User: The target is the DUF6933 domain-containing protein from Flavobacteriaceae, and the binder is a nanobody; residues are counted from the start of each chain.

Target sequence: MTEIFTTKKLEKIIKKKIDSQTIELENIFGKWNASVLFIAKKKYLIFVNAKTFYSVIIPQFSTKDLDKISELFLENFHAQLNFEKISLDFDLLKQNIGELRFRQTDNDKKVTGIINYYISKIDYLKYDYEIFNSMVIREMTKKLNITPFKQLNWKLPNEVMSEIIKTTSV

Starting nanobody, the first reference: EVQLQASGGGLVQPGGSLRLSCAASGISVSRSNMSWYRQAPGKQREVVATITRRGKLIYQDSVEGRFTISRDMAKNTVYLQMNSLKPEDTAVYFCNAEDADEDYATYWGQGTQVTVSS

Here is the predicted structure of the unmutated complex.
Amino acid sequence: MTEIFTTKKLEKIIKKKIDSQTIELENIFGKWNASVLFIAKKKYLIFVNAKTFYSVIIPQFSTKDLDKISELFLENFHAQLNFEKISLDFDLLKQNIGELRFRQTDNDKKVTGIINYYISKIDYLKYDYEIFNSMVIREMTKKLNITPFKQLNWKLPNEVMSEIIKTTSV
Amino acid sequence: EVQLQASGGGLVQPGGSLRLSCAASGISVSRSNMSWYRQAPGKQREVVATITRRGKLIYQDSVEGRFTISRDMAKNTVYLQMNSLKPEDTAVYFCNAEDADEDYATYWGQGTQVTVSS
Repeated sequence: MTEIFTTKKLEKIIKKKIDSQTIELENIFGKWNASVLFIAKKKYLIFVNAKTFYSVIIPQFSTKDLDKISELFLENFHAQLNFEKISLDFDLLKQNIGELRFRQTDNDKKVTGIINYYISKIDYLKYDYEIFNSMVIREMTKKLNITPFKQLNWKLPNEVMSEIIKTTSV
Repeated sequence: EVQLQASGGGLVQPGGSLRLSCAASGISVSRSNMSWYRQAPGKQREVVATITRRGKLIYQDSVEGRFTISRDMAKNTVYLQMNSLKPEDTAVYFCNAEDADEDYATYWGQGTQVTVSS
């Protein structure tokens, strides 16, 4: 299982999915933080990994998709990795992620600050595009994942994610 | 009312070619963002090619260089030329239109089956 800590914006939208039970995290990716953003009047979910700052966006999310959200996350995470030339077998990814458990915010100001920065960057980047299908979302998300951060010793989130995948897949 | 009629699917050997057509009525292909999606059994529907209202071409990495999206404004039709087909391209293919003038209203055509088998 994978714990997803939600911002207050996202919590309001998915409140029935919030689970108060704590689990111990044993997978290589650890915990994520998630929020909602709006592009062209449609909802998108953004997930940010707390170790790597790697981001995954689920395009055009509807509340009808709540029951499939673990499947959607897995597919979008795997697709984003492939788009960024980071190789990982889908079944291994599925095994490590498992089911998503959405939690109230963990008040991690570091990761929340990264999410807010990413949302601001998307708000700027979206004016360069005419359509926001999953292919465009992969491209915009890559621009987030190649942003250097002081907190990562000026490494890129996709580099740190690739390192975790390589050191654990052996 | 908006209708998108997809056709041109079939059975083809690996390395072969197919041309899909999407005839539109009730919407202009020149004023819309037009895309081809595909859905393999047990998988989510995924976009493979887009031609934007302004004519920008966007392709999924796995099909770039093999697939070409185009439009014929006189016939109000969008095409997907698929070359060097692989078994992995086997799916139902759907035409999609997004009308930026109508608050990004989205329309789907019926699917056309593409099967690539050795």

Every structure and every binding effect discussed here is computed by a model, not measured in an experiment.

The first variant is Thr52Val/Ile58Met, both in CDR2. How does it compare with the reference?

Advisor: It is predicted to diminish binding, so the starting design stays the reference. The model gives no pose it can stand behind for either design, so contacts can't explain the result. In general terms, Thr52Val swaps a hydroxyl for a methyl group, and Ile58Met swaps a compact, branched side chain for a longer, flexible one. Because the two mutations come together, neither can be blamed alone.

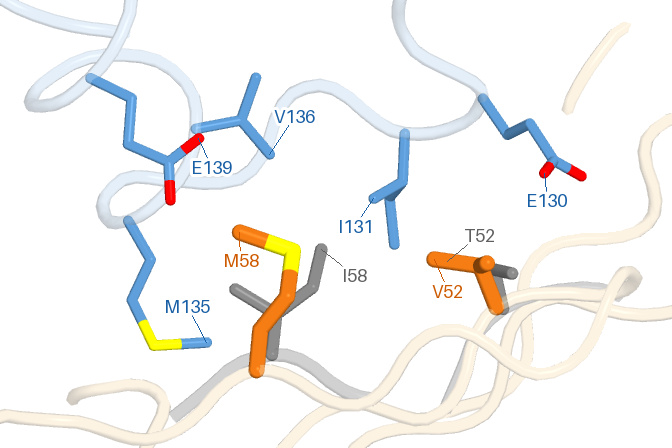
Close-up of Thr52Val/Ile58Met, with old side chains in gray, new ones in orange and the target's Glu130, Ile131, Met135, Val136 and Glu139 in blue. The close-ups each come from a single predicted structure, whose polar contacts are dashed; the text goes by what most predictions agree on, which may be fewer bonds.

User: What about position 58 by itself, with Ile58Val? That only trims the side chain.

Advisor: Even this small mutation is predicted to be damaging, and the reference is unchanged. There is still no dependable pose on either side of the comparison. Valine is as greasy and branched as isoleucine but one carbon shorter, so the loss may reflect a need for isoleucine's full size. That is an inference from chemistry, not something the contacts show.

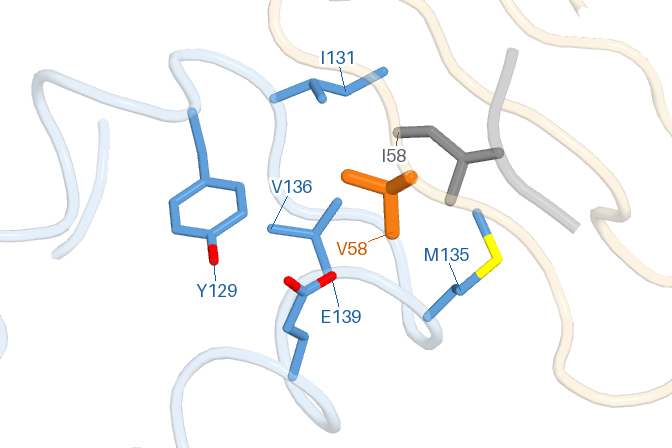
Close-up of Ile58Val, with the target's Tyr129, Ile131, Met135, Val136 and Glu139.

User: Moving to CDR1, what does Ser32Thr do? It keeps the hydroxyl and adds a methyl group.

Advisor: It is predicted to be advantageous, and the variant becomes the new reference. The contacts don't say why: the starting design has no trustworthy pose, and in the new one Thr32 makes no lasting contact with the target.

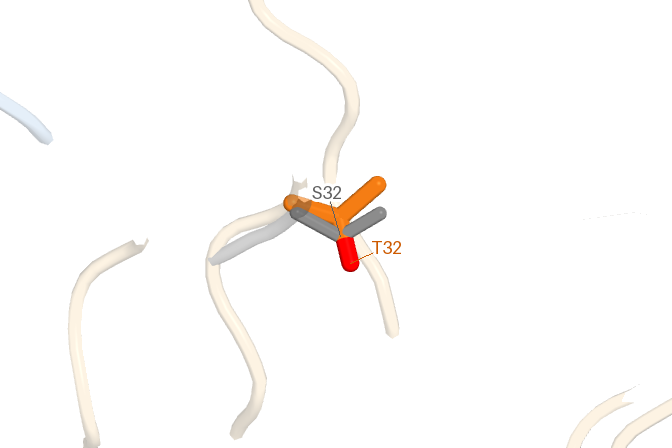
Close-up of Ser32Thr, where no target residue is close enough to be drawn.

User: Next is Tyr59Leu/Tyr104Lys, which removes two aromatic rings, one at the end of CDR2 and one in CDR3. How does it fare?

Advisor: Binding is predicted to diminish, so the Thr32 design remains the reference. There, Tyr59 only grazes the target's Met135, while Tyr104 lies against Ala40 and its backbone hydrogen-bonds to Lys42. The variant has no reliable pose in which to trace either residue. Lysine lacks the ring and brings a positive charge towards a lysine-bearing stretch of the target, which may be unfavorable. Still, the pair doesn't show which mutation matters more.

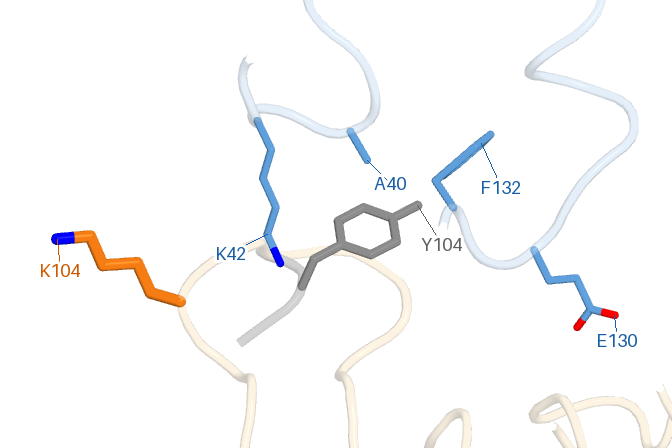
Close-up of Tyr104Lys from the Tyr59Leu/Tyr104Lys variant, laid onto the earlier design's pose, with the target's Ala40, Lys42, Glu130 and Phe132.

User: Arg54 in CDR2 is charged. What happens with Arg54Met, which is long but neutral?

Advisor: The mutation is predicted to be damaging, and the reference stays put. In the reference, Arg54 forms a salt bridge with the target's Glu130, lies against it, and hydrogen-bonds to it through its own backbone. The variant's pose is too uncertain to show what replaces these contacts. The simplest reading is charge: methionine can fill space but can't pair with an acid.

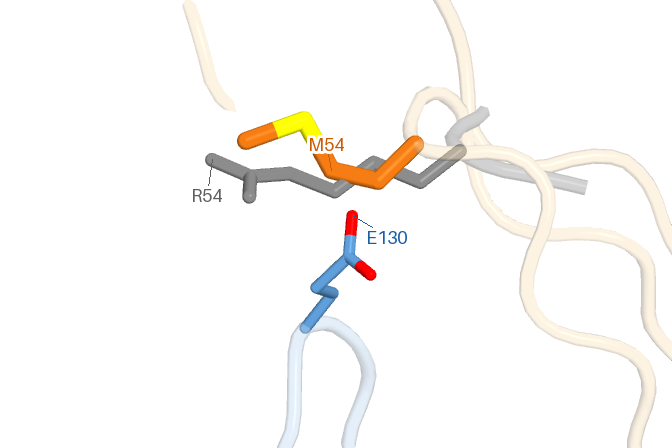
Close-up of Arg54Met, with the target's Glu130.

User: Back in CDR1, Asn33 hydrogen-bonds to the backbone of the target's Glu130 and rests on Ile131. What does Asn33Gly do, given that it removes the whole side chain?

Advisor: It is predicted to boost binding, and this variant is the new reference. Gly33 keeps only a light touch on Ile131, and Thr52 and Arg54 also lose contacts with Glu130. In exchange, Ser35 hydrogen-bonds to the target's Asn133, while Lys56 and Ile58 now rest on Tyr129. A likely reason is size: without a side chain at 33, the nanobody may settle differently on the target, making up elsewhere for what it gives away.

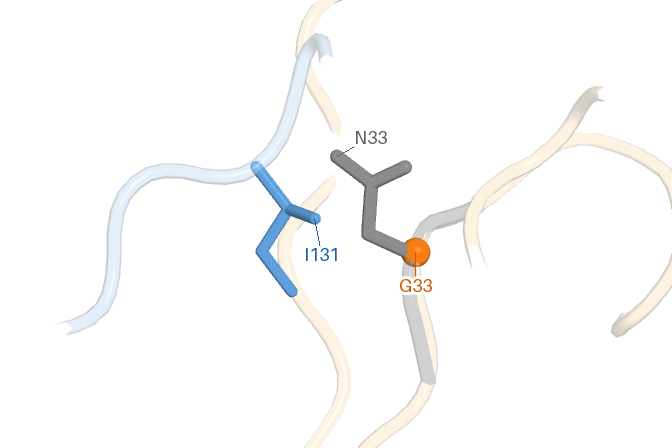
Close-up of Asn33Gly, with the old binder laid onto the new pose and the target's Ile131.

User: Ser35 and Thr50 now both hydrogen-bond to the target's Asn133, and Thr50 also lies on Ile131. How does Ser35Phe/Thr50Asp do?

Advisor: It is predicted to diminish binding strongly, so the Gly33 design is still the reference. No credible pose remains for either new residue. Phenylalanine is much bulkier than serine and can't hydrogen-bond through its side chain; aspartate puts a negative charge where threonine rested on a greasy isoleucine. Either change could hurt, and this variant can't separate them.

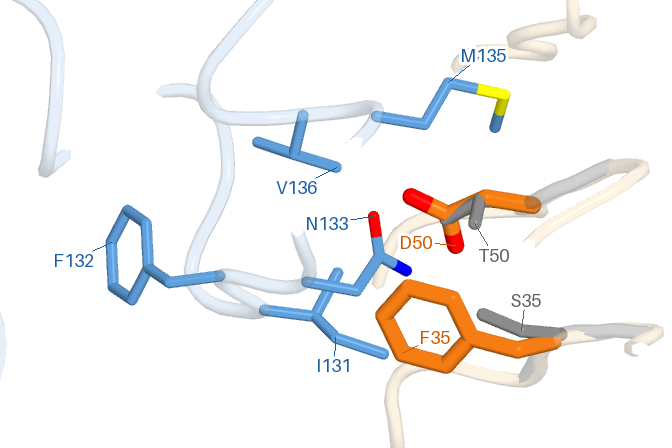
Close-up of Ser35Phe/Thr50Asp, laid onto the earlier design's pose, with the target's Ile131, Phe132, Asn133, Met135 and Val136.

User: In CDR3, Glu98 lies against the target's Ile131. Does Glu98Gln, almost the same shape without the charge, change anything?

Advisor: Yes, it is predicted to be advantageous, and it gives the next reference. Gln98 stays against Ile131 and its side chain gains a hydrogen bond to the backbone of the target's Phe132. Thr52 also comes to rest on Ile131. A neutral, polar side chain probably suits this spot better than an acid, since it can hydrogen-bond without placing a charge beside isoleucine.

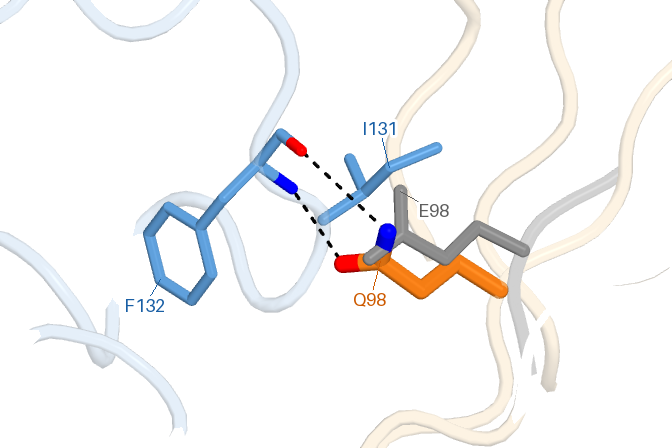
Close-up of Glu98Gln, with the target's Ile131 and Phe132.

User: Position 33 is now glycine. Would a small side chain be accepted there, as in Gly33Ser?

Advisor: No, it is predicted to be strongly damaging, and the reference keeps its glycine. Ser33 actually makes fuller contact with Ile131 than glycine does, and the backbone of Arg53 gains a hydrogen bond to Glu130. But Gln98 loses its hydrogen bond to Phe132, Thr52 leaves Ile131, and Tyr104 leaves Glu130. Even a small side chain at 33 may therefore shift the fit enough to cost contacts elsewhere.

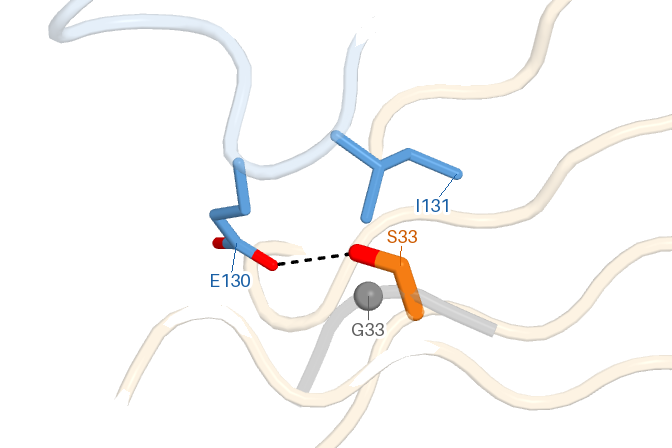
Close-up of Gly33Ser, with the target's Glu130 and Ile131.

User: Tyr104 now lies across the target's Ala40, Glu130 and Phe132. What does Tyr104Pro do?

Advisor: Predicted binding drops sharply, so the reference keeps its tyrosine. The variant has no pose firm enough to show contacts for Pro104. Proline is smaller, has no aromatic ring or hydroxyl, and stiffens the backbone, so it is a poor stand-in for a broad side chain that touches three target residues.

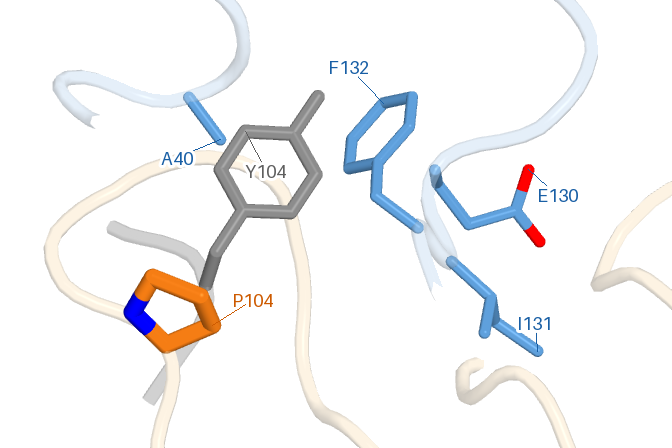
Close-up of Tyr104Pro, with the target's Ala40, Glu130, Ile131 and Phe132.

User: Thr50 still rests on Ile131 and hydrogen-bonds to Asn133. How does Thr50Glu, a single mutation, compare?

Advisor: It is predicted to be strongly damaging, and the reference doesn't move. Neither of threonine's contacts can be followed into the variant, which lacks a convincing pose. Glutamate is larger and negatively charged, an awkward match for a spot beside isoleucine. Here the acid acts alone, so it shows that at least this one is poorly accepted at 50.

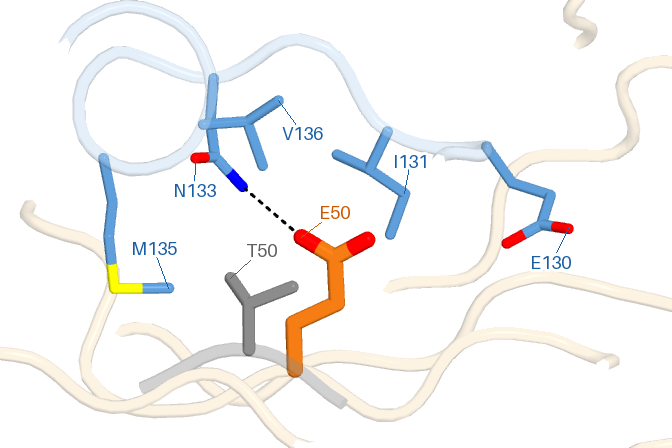
Close-up of Thr50Glu, with the target's Glu130, Ile131, Asn133, Met135 and Val136.

User: Two more CDR2 positions: Thr52 rests on the target's Tyr129 and Ile131, and Lys56 on Tyr129. What does Thr52Ala/Lys56Glu do?

Advisor: It is predicted to boost binding by a large margin and becomes the new reference. Glu56 still rests on Tyr129, and adds a hydrogen bond to it and a salt bridge with the target's Lys143, despite sitting near the like-charged Glu139. Ala52 keeps Tyr129 but gives up Ile131.

The surroundings change too. Thr32 now hydrogen-bonds to the backbone of Glu130, and Gly33 pairs backbone to backbone with Tyr129 and Glu130. Thr50 loses its firm contacts with Ile131 and Asn133, and Val47 leaves Asn133. Reversing the charge at 56 plausibly helps by giving Lys143 a partner, but the pair of mutations shares the credit.

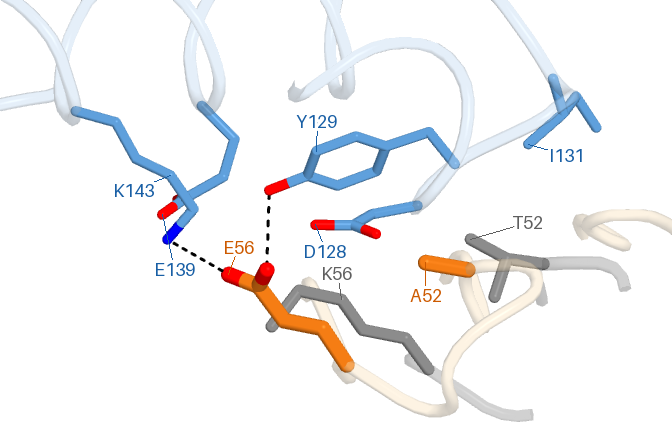
Close-up of Thr52Ala/Lys56Glu, with the target's Asp128, Tyr129, Ile131, Glu139 and Lys143.

User: Thr50 now only brushes Ile131, Asn133, Met135 and Val136, and Ala52 rests on Tyr129. Do larger rings work, as in Thr50Tyr/Ala52His?

Advisor: They are predicted to be strongly damaging together, so the Ala52/Glu56 design remains the reference. The model offers no trustworthy placement for either ring. Both replacements are much larger than the residues they displace, so crowding is a reasonable suspicion, though the variant doesn't reveal which one does the harm.

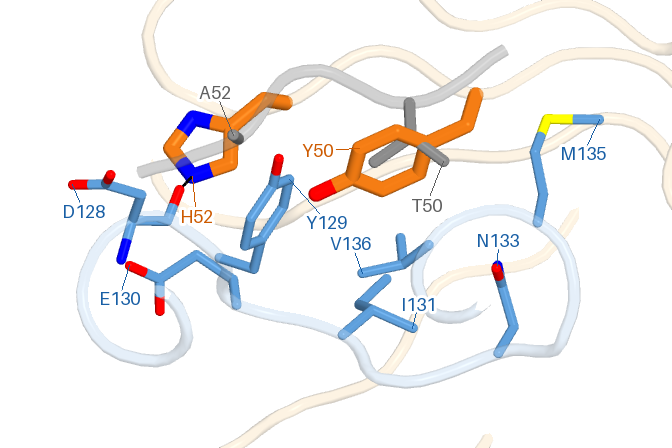
Close-up of Thr50Tyr/Ala52His, with the target's Asp128, Tyr129, Glu130, Ile131, Asn133, Met135 and Val136.

User: Ile58 touches the target's Tyr129, Met135, Val136 and Glu139. Could Ile58Arg pair with that glutamate?

Advisor: It does in the model, yet the mutation is predicted to diminish binding strongly, and the reference keeps isoleucine. Arg58 retains all four contacts and adds the salt bridge with Glu139. Thr50 also regains its contacts with Ile131 and Asn133, and the backbone of Arg53 bonds to Glu130. What disappears is the CDR1 network: Thr32's hydrogen bond to Glu130 and Gly33's backbone pairing with Tyr129 and Glu130. One new salt bridge apparently doesn't repay that loss, or the cost of putting a charge among greasy neighbors.

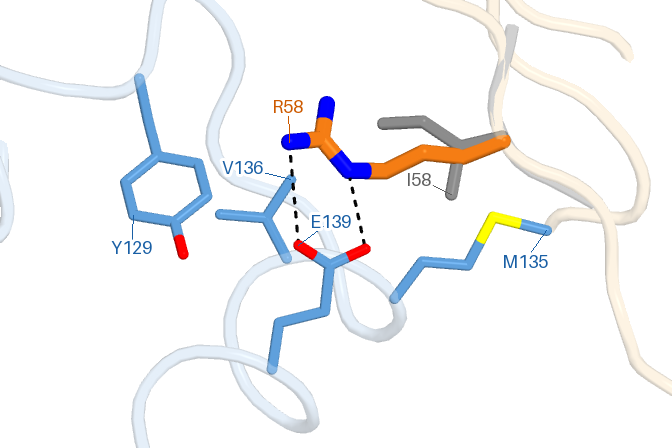
Close-up of Ile58Arg, with the old binder laid onto the new pose and the target's Tyr129, Met135, Val136 and Glu139.

User: Ser35 hydrogen-bonds to the target's Asn133. Does Ser35Asn, larger but still polar, keep that?

Advisor: It keeps the bond and adds contact with Ile131, but is predicted to be strongly damaging all the same. Val47 and Thr50 regain contacts with Asn133, and Arg53 gains a salt bridge with Glu130. Against that, the hydrogen bonds of Thr32 and Gly33 vanish again. The extra bulk at 35 may disturb how CDR1 sits.

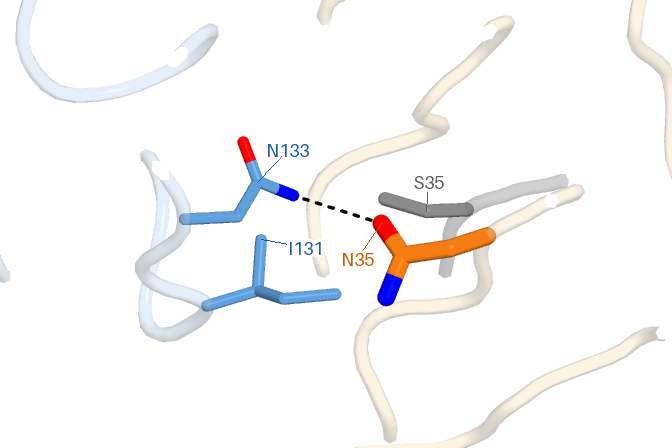
Close-up of Ser35Asn, with the target's Ile131 and Asn133.

User: Which design is the overall best, then?

Advisor: The last reference, predicted to bind far better than the start. It carries Ser32Thr, Asn33Gly, Thr52Ala, Lys56Glu and Glu98Gln, and its modelled interface is a confident one.

Final sequence: EVQLQASGGGLVQPGGSLRLSCAASGISVSRTGMSWYRQAPGKQREVVATIARRGELIYQDSVEGRFTISRDMAKNTVYLQMNSLKPEDTAVYFCNAQDADEDYATYWGQGTQVTVSS

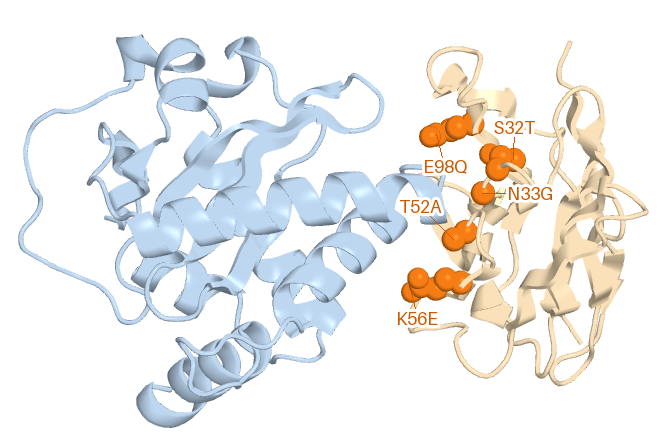
The whole final complex, with the target in pale blue, the binder in pale orange and the side chains that differ from the start as orange spheres.

User: What does this target want from a binder?

Advisor: The predictions favor a nanobody that fits closely around the target's Tyr129 to Val136 and places charges at the edges.

In CDR1, they favor glycine at 33, where both asparagine and serine do worse, and a small serine at 35. Thr32 and Gly33 then hydrogen-bond along Tyr129 and Glu130.

In CDR2, isoleucine suits 58, against Tyr129, Met135 and Val136; valine and arginine each do worse alone. Position 50 favors threonine over glutamate, while aspartate and tyrosine fail only in pairs. Alanine at 52 and glutamate at 56, near Lys143, succeed together, so their shares are unknown. Arginine at 54 beats methionine, and in the final model it pairs with Asp128.

In CDR3, glutamine suits 98, bonding to Phe132, and tyrosine suits 104, spanning Ala40, Glu130 and Phe132. Asp103 with Lys41, and Asp61 with Lys85, form further salt bridges, though neither acid is tested by mutation.

What to avoid, on these predictions, is any side chain at 33, extra bulk at 35, an acid at 50 and a charge at 58. A new contact is not enough if it costs the CDR1 hydrogen bonds.